Student: A phenylalanine sits beside a proline in a loop of our target, a MaoC family dehydratase from an unclassified Chryseobacterium, and an 87-residue minibinder is modelled against it.

The target sequence is: MVIINNFEDYKSYEGKIIGVSNWHKIDQLQITKFAHATSDLQWIHVDEERANNEGPFGSTIAHGYLLLSLIPYLWKQIADVRNVKMEINYGIENLKFGQVVPVNSEVQLEATAKTISDLRGTVKAIIQAKLIIKGEEKPAYIGDVIFLYHFY

The starting binder is: GDDDDDDEDEEEEREIRRLIRRIARLARKMGLSKEFKELVRHLKGSAFSKKMKIRMLRRLLKLLQNAKSPARALRFIDNAILVIQAR

In silico complex, binder last:
Amino acid sequence: MVIINNFEDYKSYEGKIIGVSNWHKIDQLQITKFAHATSDLQWIHVDEERANNEGPFGSTIAHGYLLLSLIPYLWKQIADVRNVKMEINYGIENLKFGQVVPVNSEVQLEATAKTISDLRGTVKAIIQAKLIIKGEEKPAYIGDVIFLYHFY
Amino acid sequence: GDDDDDDEDEEEEREIRRLIRRIARLARKMGLSKEFKELVRHLKGSAFSKKMKIRMLRRLLKLLQNAKSPARALRFIDNAILVIQAR
Repeated sequence: MVIINNFEDYKSYEGKIIGVSNWHKIDQLQITKFAHATSDLQWIHVDEERANNEGPFGSTIAHGYLLLSLIPYLWKQIADVRNVKMEINYGIENLKFGQVVPVNSEVQLEATAKTISDLRGTVKAIIQAKLIIKGEEKPAYIGDVIFLYHFY
Repeated sequence: GDDDDDDEDEEEEREIRRLIRRIARLARKMGLSKEFKELVRHLKGSAFSKKMKIRMLRRLLKLLQNAKSPARALRFIDNAILVIQAR
């Protein structure tokens, strides 16, 4: 976990990998809770028997948006951004989903500082988020997460 | 290396073509050639790695070999399309 105290600290990572999160297991309880919370109850996510017997991967799979929703949690394992008056999860750009994530897979966020800029006191961090799947060569997704900061 | 990755990619691409040919034969016998061609179109346009495509195709082959009716075979093909589209 890296510590970022100000714009200059953040800027020093521009073009570099900031770090990786711990491995996070995607279990059925989490998938099913997300399905109910979002009303995305498609059988491939929640019907274990049907997914096991008839599914194209032989198991249930995680929603792509579940995997995306984990970014704030996983990001806090990578970077401790301090002295922040305000932080805004502003947006996501260029998001592309890749591999399917079957239930009980382990995922890890790799964060790369793509662009760190200071816009008249607002620090804009464009962080490439790549979700790595344990044992797979290609990620579950790659996208650019935009955080806005005001430092003290 | 790069040479090892290139050889594996070519072997995987050959395996994908082999699996598609085998499944196409089964689908044709069941009157599902159009439906399987649609699945292949979605699979080729997907961001799945070659390994992921092989996993799906191997599973689909097994499901179709054990299908008791064309209706069940169609359901398995449609399920695969759904997963490609609805991540």

How do they meet?

Tutor: Every structure and binding effect here is computed, and nothing is measured. That phenylalanine is target F57, which is touched by binder F48 from a loop, M52 and M56 from helix 3, and V83 from helix 4. Binder R59 hydrogen-bonds to the target backbone just before it, and binder S49 bonds to target Q99. Each step mutates the best binder so far, the incumbent.

Student: What happens with F48I and R87W?

Tutor: They come out far behind in the prediction. Binder F48 rests against target F57 and V100, and R87 against target F97, but the mutant cannot be placed reliably. Losing the aromatic ring at 48 may matter, though the bulky tryptophan could also be responsible.

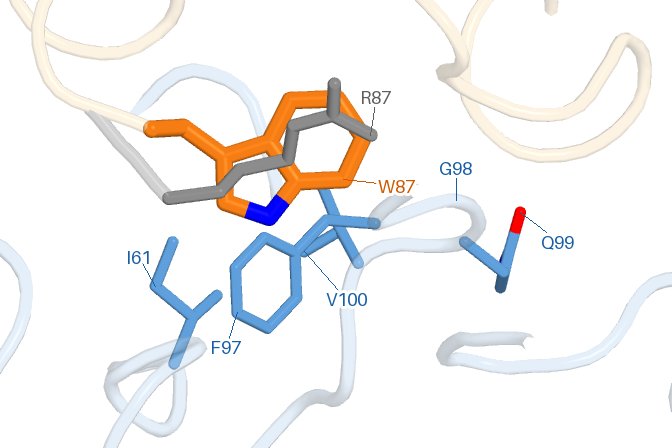
R87W near target I61, F97 and V100, with the old side chain gray, the new one orange and target residues blue. Here and below, any dashes link polar atoms that lie close in one sampled model; some don't hold up in repeat predictions, and the text doesn't count them.

Student: And F48Y with S49R?

Tutor: That is a large predicted loss, again without a dependable pose. Binder S49 lies against target K138 while bonding to Q99, so arginine might bring crowding and charge repulsion. Its effect cannot be separated from that of the new hydroxyl at 48.

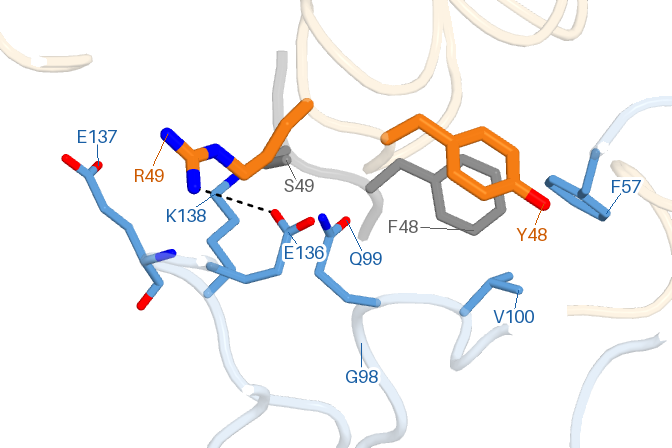
S49R and F48Y among target F57, Q99, V100 and K138.

Student: What about S49G and R59Q?

Tutor: Predicted affinity increases, and this becomes the incumbent. Glycine keeps the backbone hydrogen bond to target Q99 while shedding serine's other contacts. In helix 3, glutamine still bonds to the backbone of target N52 and G55, releases N53, and lies along F57 and G58 as well as P56. Nearby, binder K50 gains a backbone bond to target E137 as binder K51 loses its salt bridge there. A more pliable loop or a closer fit at 59 could explain the gain.

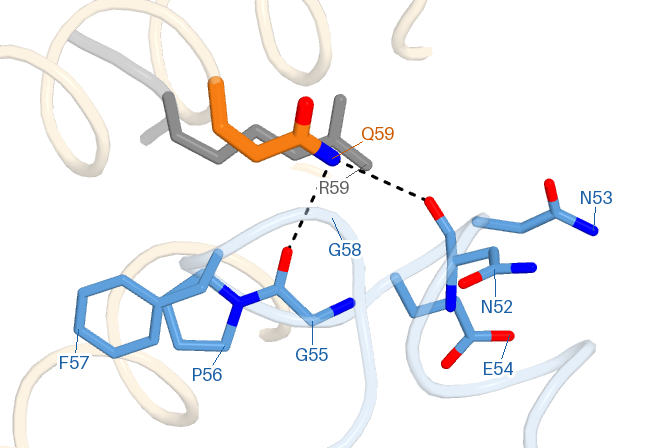
R59Q beside the target stretch from N52 to G58.

Student: How do M52F and R87T fare?

Tutor: They are predicted to destabilize the complex greatly. Phenylalanine meets the same target residues as methionine, F57, Q99, V100 and P102, but binder F48 loses its hold on F57 and V100. Perhaps the rigid ring displaces its neighbor. Threonine, meanwhile, only grazes the patch around target F97.

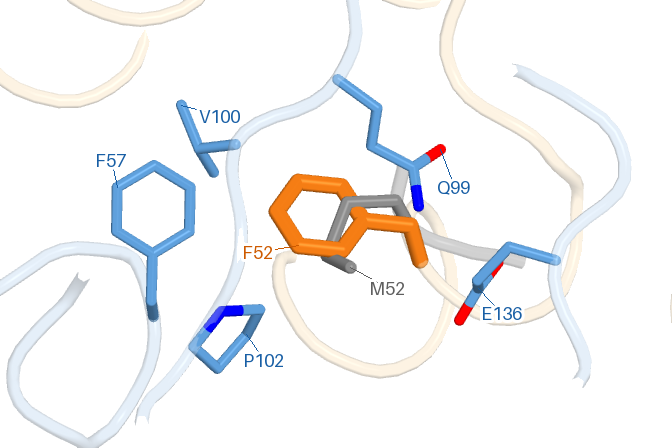
M52F with target F57, Q99, V100 and P102.

Student: Suppose G49D, K50R, R55E and Q59E come together?

Tutor: Predicted affinity decreases sharply, and no trustworthy pose emerges. In the incumbent, binder R55 bonds to target S59 and the F57 backbone, while binder K50 pairs with target E137. Adding three carboxylates near a surface bearing E136 and E137 plausibly causes repulsion, but no single mutation can be blamed.

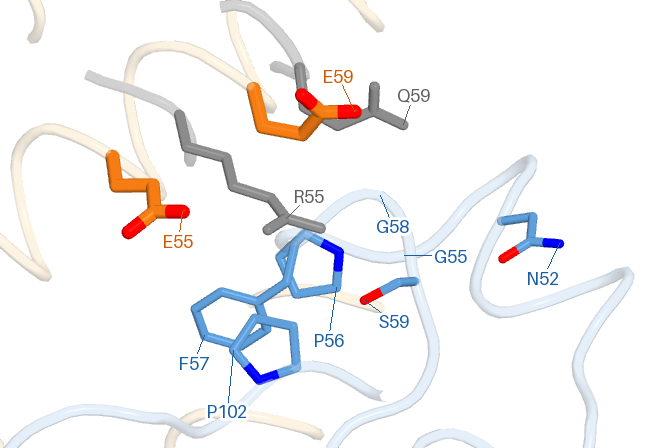
Q59E and R55E near target N52, F57, S59 and P102.

Student: What do R72Q and R87K do?

Tutor: They come out ahead in the prediction, and both are carried forward. Binder position 72, in helix 4, has no lasting target contact before or after, and lysine at 87 gives up arginine's contact with target F97. The contacts do not explain this gain.

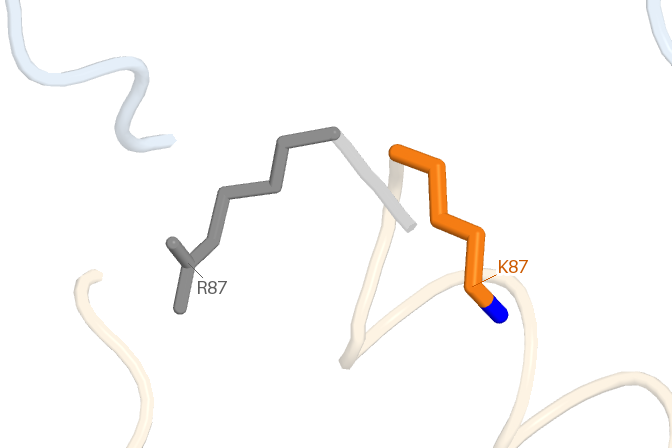
R87K, with the old binder laid onto the new pose and no target residue close enough to draw.

Student: And the step with G49S and K51R?

Tutor: It brings a predicted loss. Serine hydrogen-bonds to target Q99 and E136, and arginine makes a salt bridge to E136, which lysine only brushes. Yet the backbone bonds from binder 49 to target Q99 and binder K50 to target E137 disappear. The loop's backbone fit may be worth more than added side-chain bonds.

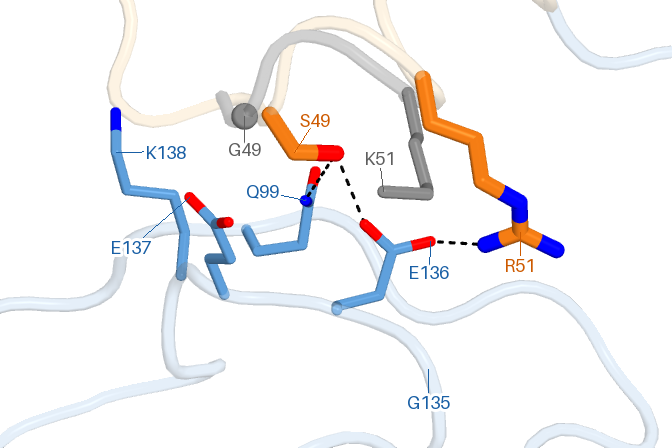
G49S and K51R beside target Q99, E136 and E137.

Student: How about A47E, F48M, M52L and F76L?

Tutor: The design falls far behind in the prediction. Glutamate gains a salt bridge to target K96, but methionine at 48 loses target Q99 and V100, and leucine at 52 loses target P102. Position 76 still touches target E54, while binder Q59 loses its bond to target G55. Thinner coverage of the hydrophobic patch is a likely cause.

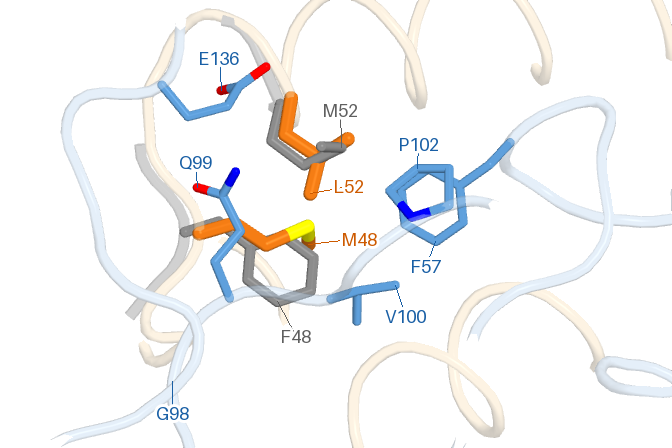
M52L and F48M with target F57, Q99, V100 and P102.

Student: What if A47E comes with E38R instead?

Tutor: Predicted affinity is essentially unchanged, so the incumbent stays. Binder position 38, in helix 2, makes no persistent target contact, and glutamate at 47 touches target G98 as alanine does. This suggests A47E is not the main problem in the previous step.

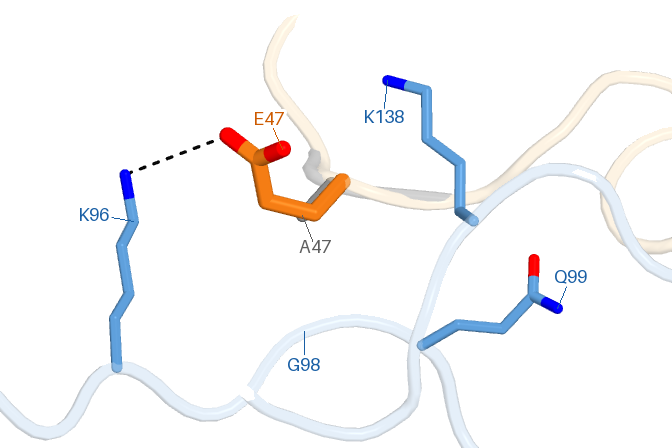
A47E near target K96, G98 and Q99.

Student: What comes of K50R and N79M?

Tutor: Predicted affinity decreases. Arginine preserves lysine's backbone bond and salt bridge to target E137. Methionine in helix 4 keeps the contact with target W43 and reaches P56, but binder M56 loses its own contact with that proline. The two methionines may compete for space.

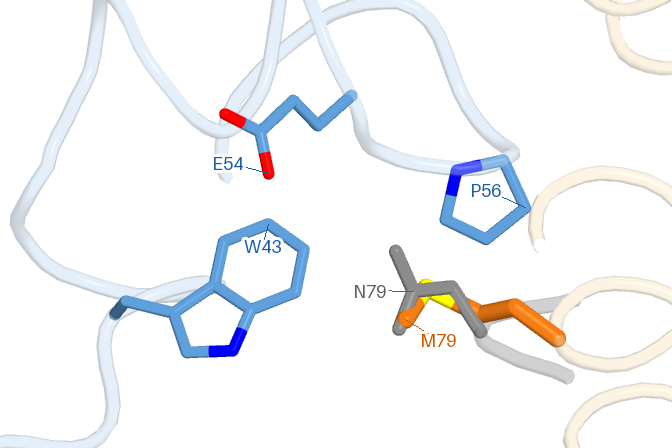
N79M beside target W43, E54 and P56.

Student: And F48W with K51S?

Tutor: They finish about level in the prediction and are not kept. Tryptophan covers target F57, Q99 and V100 as phenylalanine does, and serine gains a hydrogen bond to target E136. Binder R55 trades its hydrogen bonds and its contact with target P102 for a place against F57. The larger ring appears tolerated.

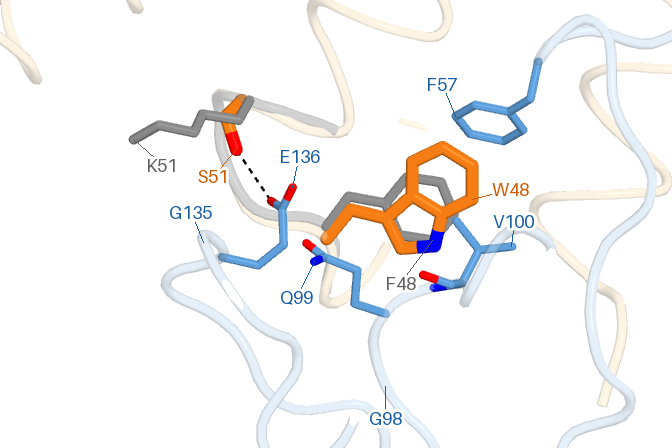
F48W and K51S with target F57, Q99, V100 and E136.

Student: Where do A47N and R55V land?

Tutor: Behind the incumbent in the prediction. Asparagine retains the contact with target G98. Valine, however, only skims target P56 and F57, whereas arginine bonds to F57 and S59 and reaches P102. The short, branched side chain, which also suits helices poorly, seems the likelier cause.

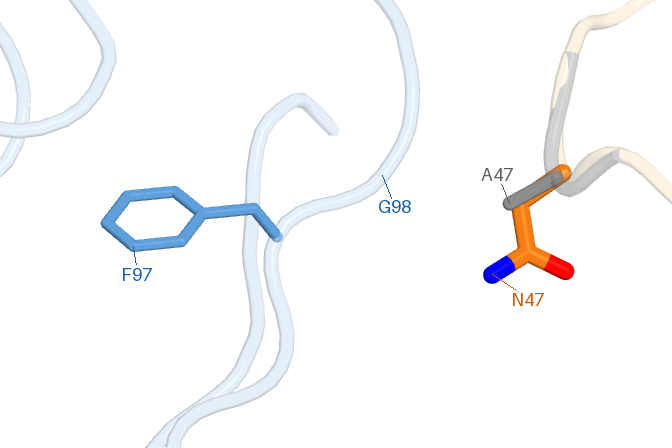
A47N next to target F97 and G98.

Student: What about D4G, I23S, F48W and Q59Y?

Tutor: This step is a predicted gain, and all four mutations enter the incumbent. Binder positions 4 and 23, in helix 1, have no stable target contact, and W48 keeps phenylalanine's partners. Tyrosine lies along target P56, F57 and G58, retaining the bond to the N52 backbone but not to G55. Binder N79 gains a bond to the backbone of target E54, while binder R55 again swaps its hydrogen bonds for contact with F57. A flat ring plausibly suits the proline and glycine surface, but this step does not isolate it.

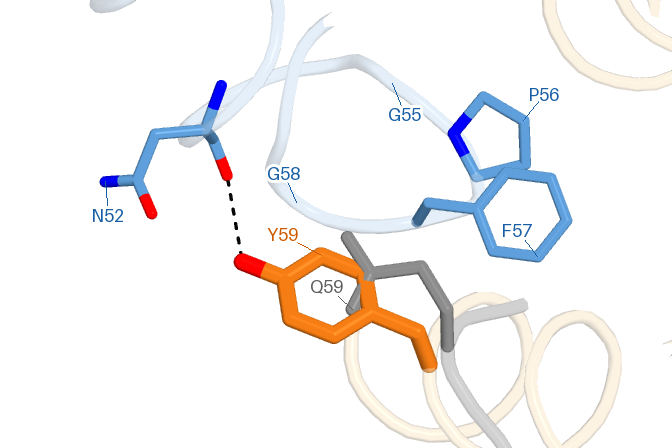
Q59Y alongside target N52, P56, F57 and G58.

Student: How does Y59L with L60V compare?

Tutor: The pair is predicted to destabilize the complex. Leucine at 59 still meets target P56 and F57, but misses G58 and cannot bond to the N52 backbone. Position 60 hardly reaches target P56 either way. Hydrophobicity alone seems insufficient at 59, although valine could also weaken the helix.

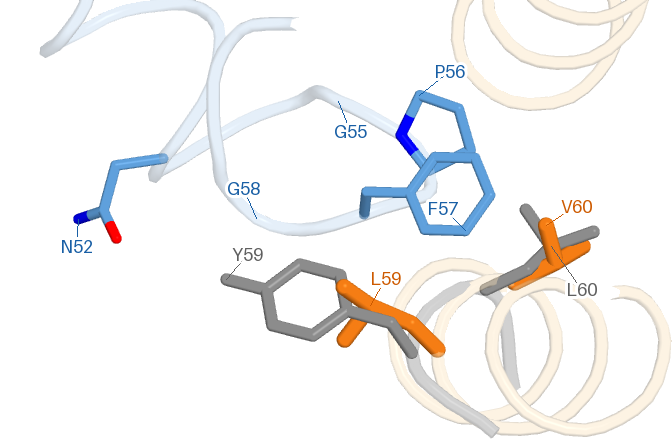
Y59L and L60V near target N52, P56, F57 and G58.

Student: And Y59E with K87Y?

Tutor: That gives a predicted loss. Glutamate stays against target P56, F57 and G58 but cannot donate the hydrogen bond to N52. In this incumbent, binder K87 touches target F97 and pairs backbone to backbone with G64 and Y65. Tyrosine moves to target V100 and the backbone of A62 and V101, and binder A80 and L82 lose contacts. Either mutation could contribute.

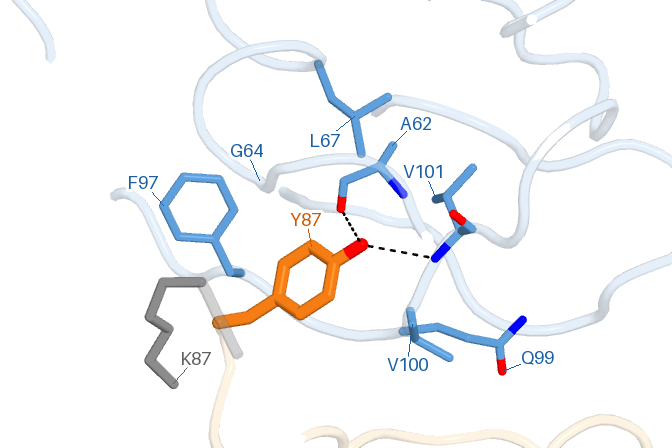
K87Y among target A62, G64, F97, V100 and V101.

Student: What follows from M52Y, R55V, Y59A and V83L?

Tutor: Predicted affinity decreases steeply, and the binder has no convincing placement. All four original side chains touch target F57, with binder V83 also meeting target P56 and I61. Enlarging two and shortening two probably spoils the fit around that ring.

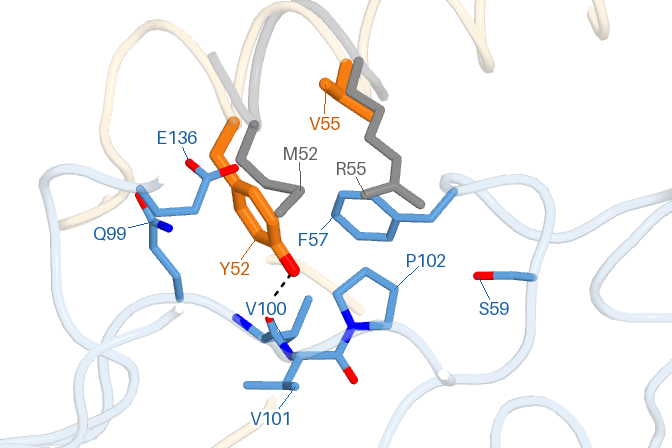
M52Y and R55V with target F57, V100, P102 and E136.

Student: What is the effect of Y59F and L82F?

Tutor: They come out behind in the prediction. Phenylalanine at 59 keeps the contacts with target P56, F57 and G58 but lacks the bond to N52, suggesting the hydroxyl is useful. However, binder L82 touches target Q42, W43 and I44, and its replacement keeps only I44, so the cost may be shared.

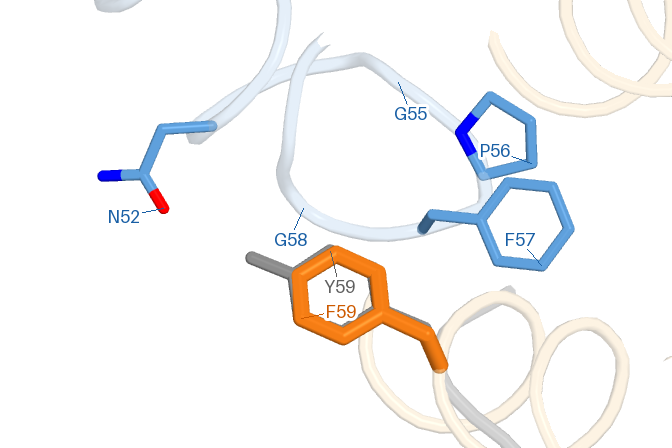
Y59F beside target N52, P56, F57 and G58.

Student: And R55E with F76W?

Tutor: The predicted loss is large. Glutamate still touches target F57, but loses P102 and puts a negative charge near target E136. Tryptophan meets target E54 as phenylalanine does, while binder A80 loses target P56 and binder L82 loses target I44. Repulsion is a reasonable inference, possibly compounded by a shift of helix 4.

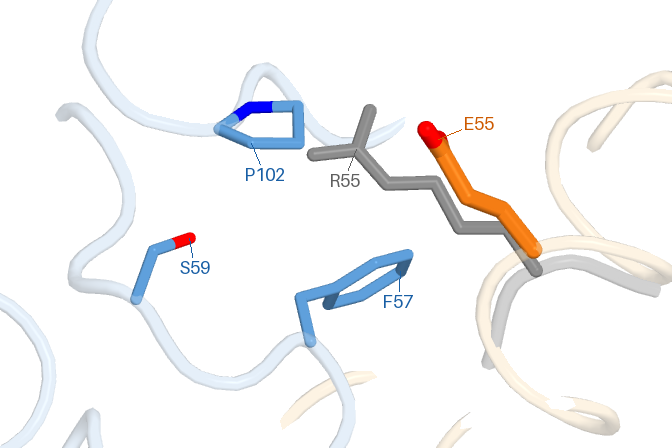
R55E near target F57, S59 and P102.

Student: Which design is best overall?

Tutor: The incumbent carrying D4G, I23S, F48W, S49G, R59Y, R72Q and R87K. It comes out far ahead of the start in the prediction, with a confidently modelled interface.

Its sequence is: GDDGDDDEDEEEEREIRRLIRRSARLARKMGLSKEFKELVRHLKGSAWGKKMKIRMLRYLLKLLQNAKSPAQALRFIDNAILVIQAK

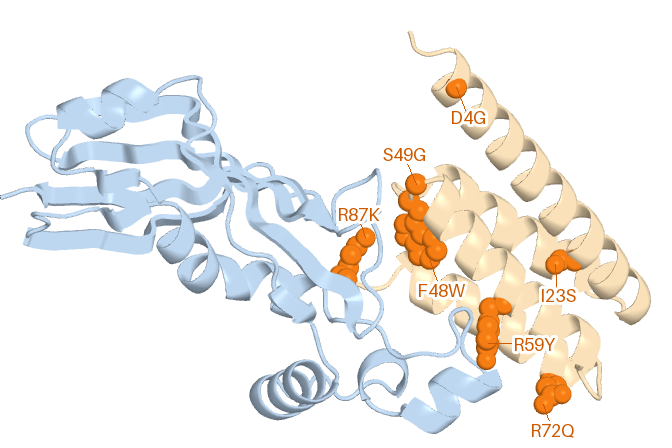
The whole final complex, with the target pale blue, the binder pale orange and side chains that differ from the start as orange spheres.

Student: So what does this target want from a binder?

Tutor: The predictions favor a close, largely hydrophobic fit around target P56 and F57, extending to V100 and P102. On the binder, that means phenylalanine or tryptophan at 48 and a flexible methionine at 52, supported by M56 and V83. At 59 they favor a side chain that both lies along the target loop and donates a hydrogen bond to the N52 backbone, as tyrosine and glutamine do. Glycine at 49 goes with backbone bonds to target Q99 and E137, arginine at 55 offers reach and positive charge, and binder N79 and L82 cover the region of target W43.

Because the mutations come in groups, these preferences remain inferences. The predictions argue against acidic residues at binder 49, 55 and 59, aromatic rings at 52, a short side chain at 55, and giving up either the ring at 48 or the hydrogen-bond donor at 59.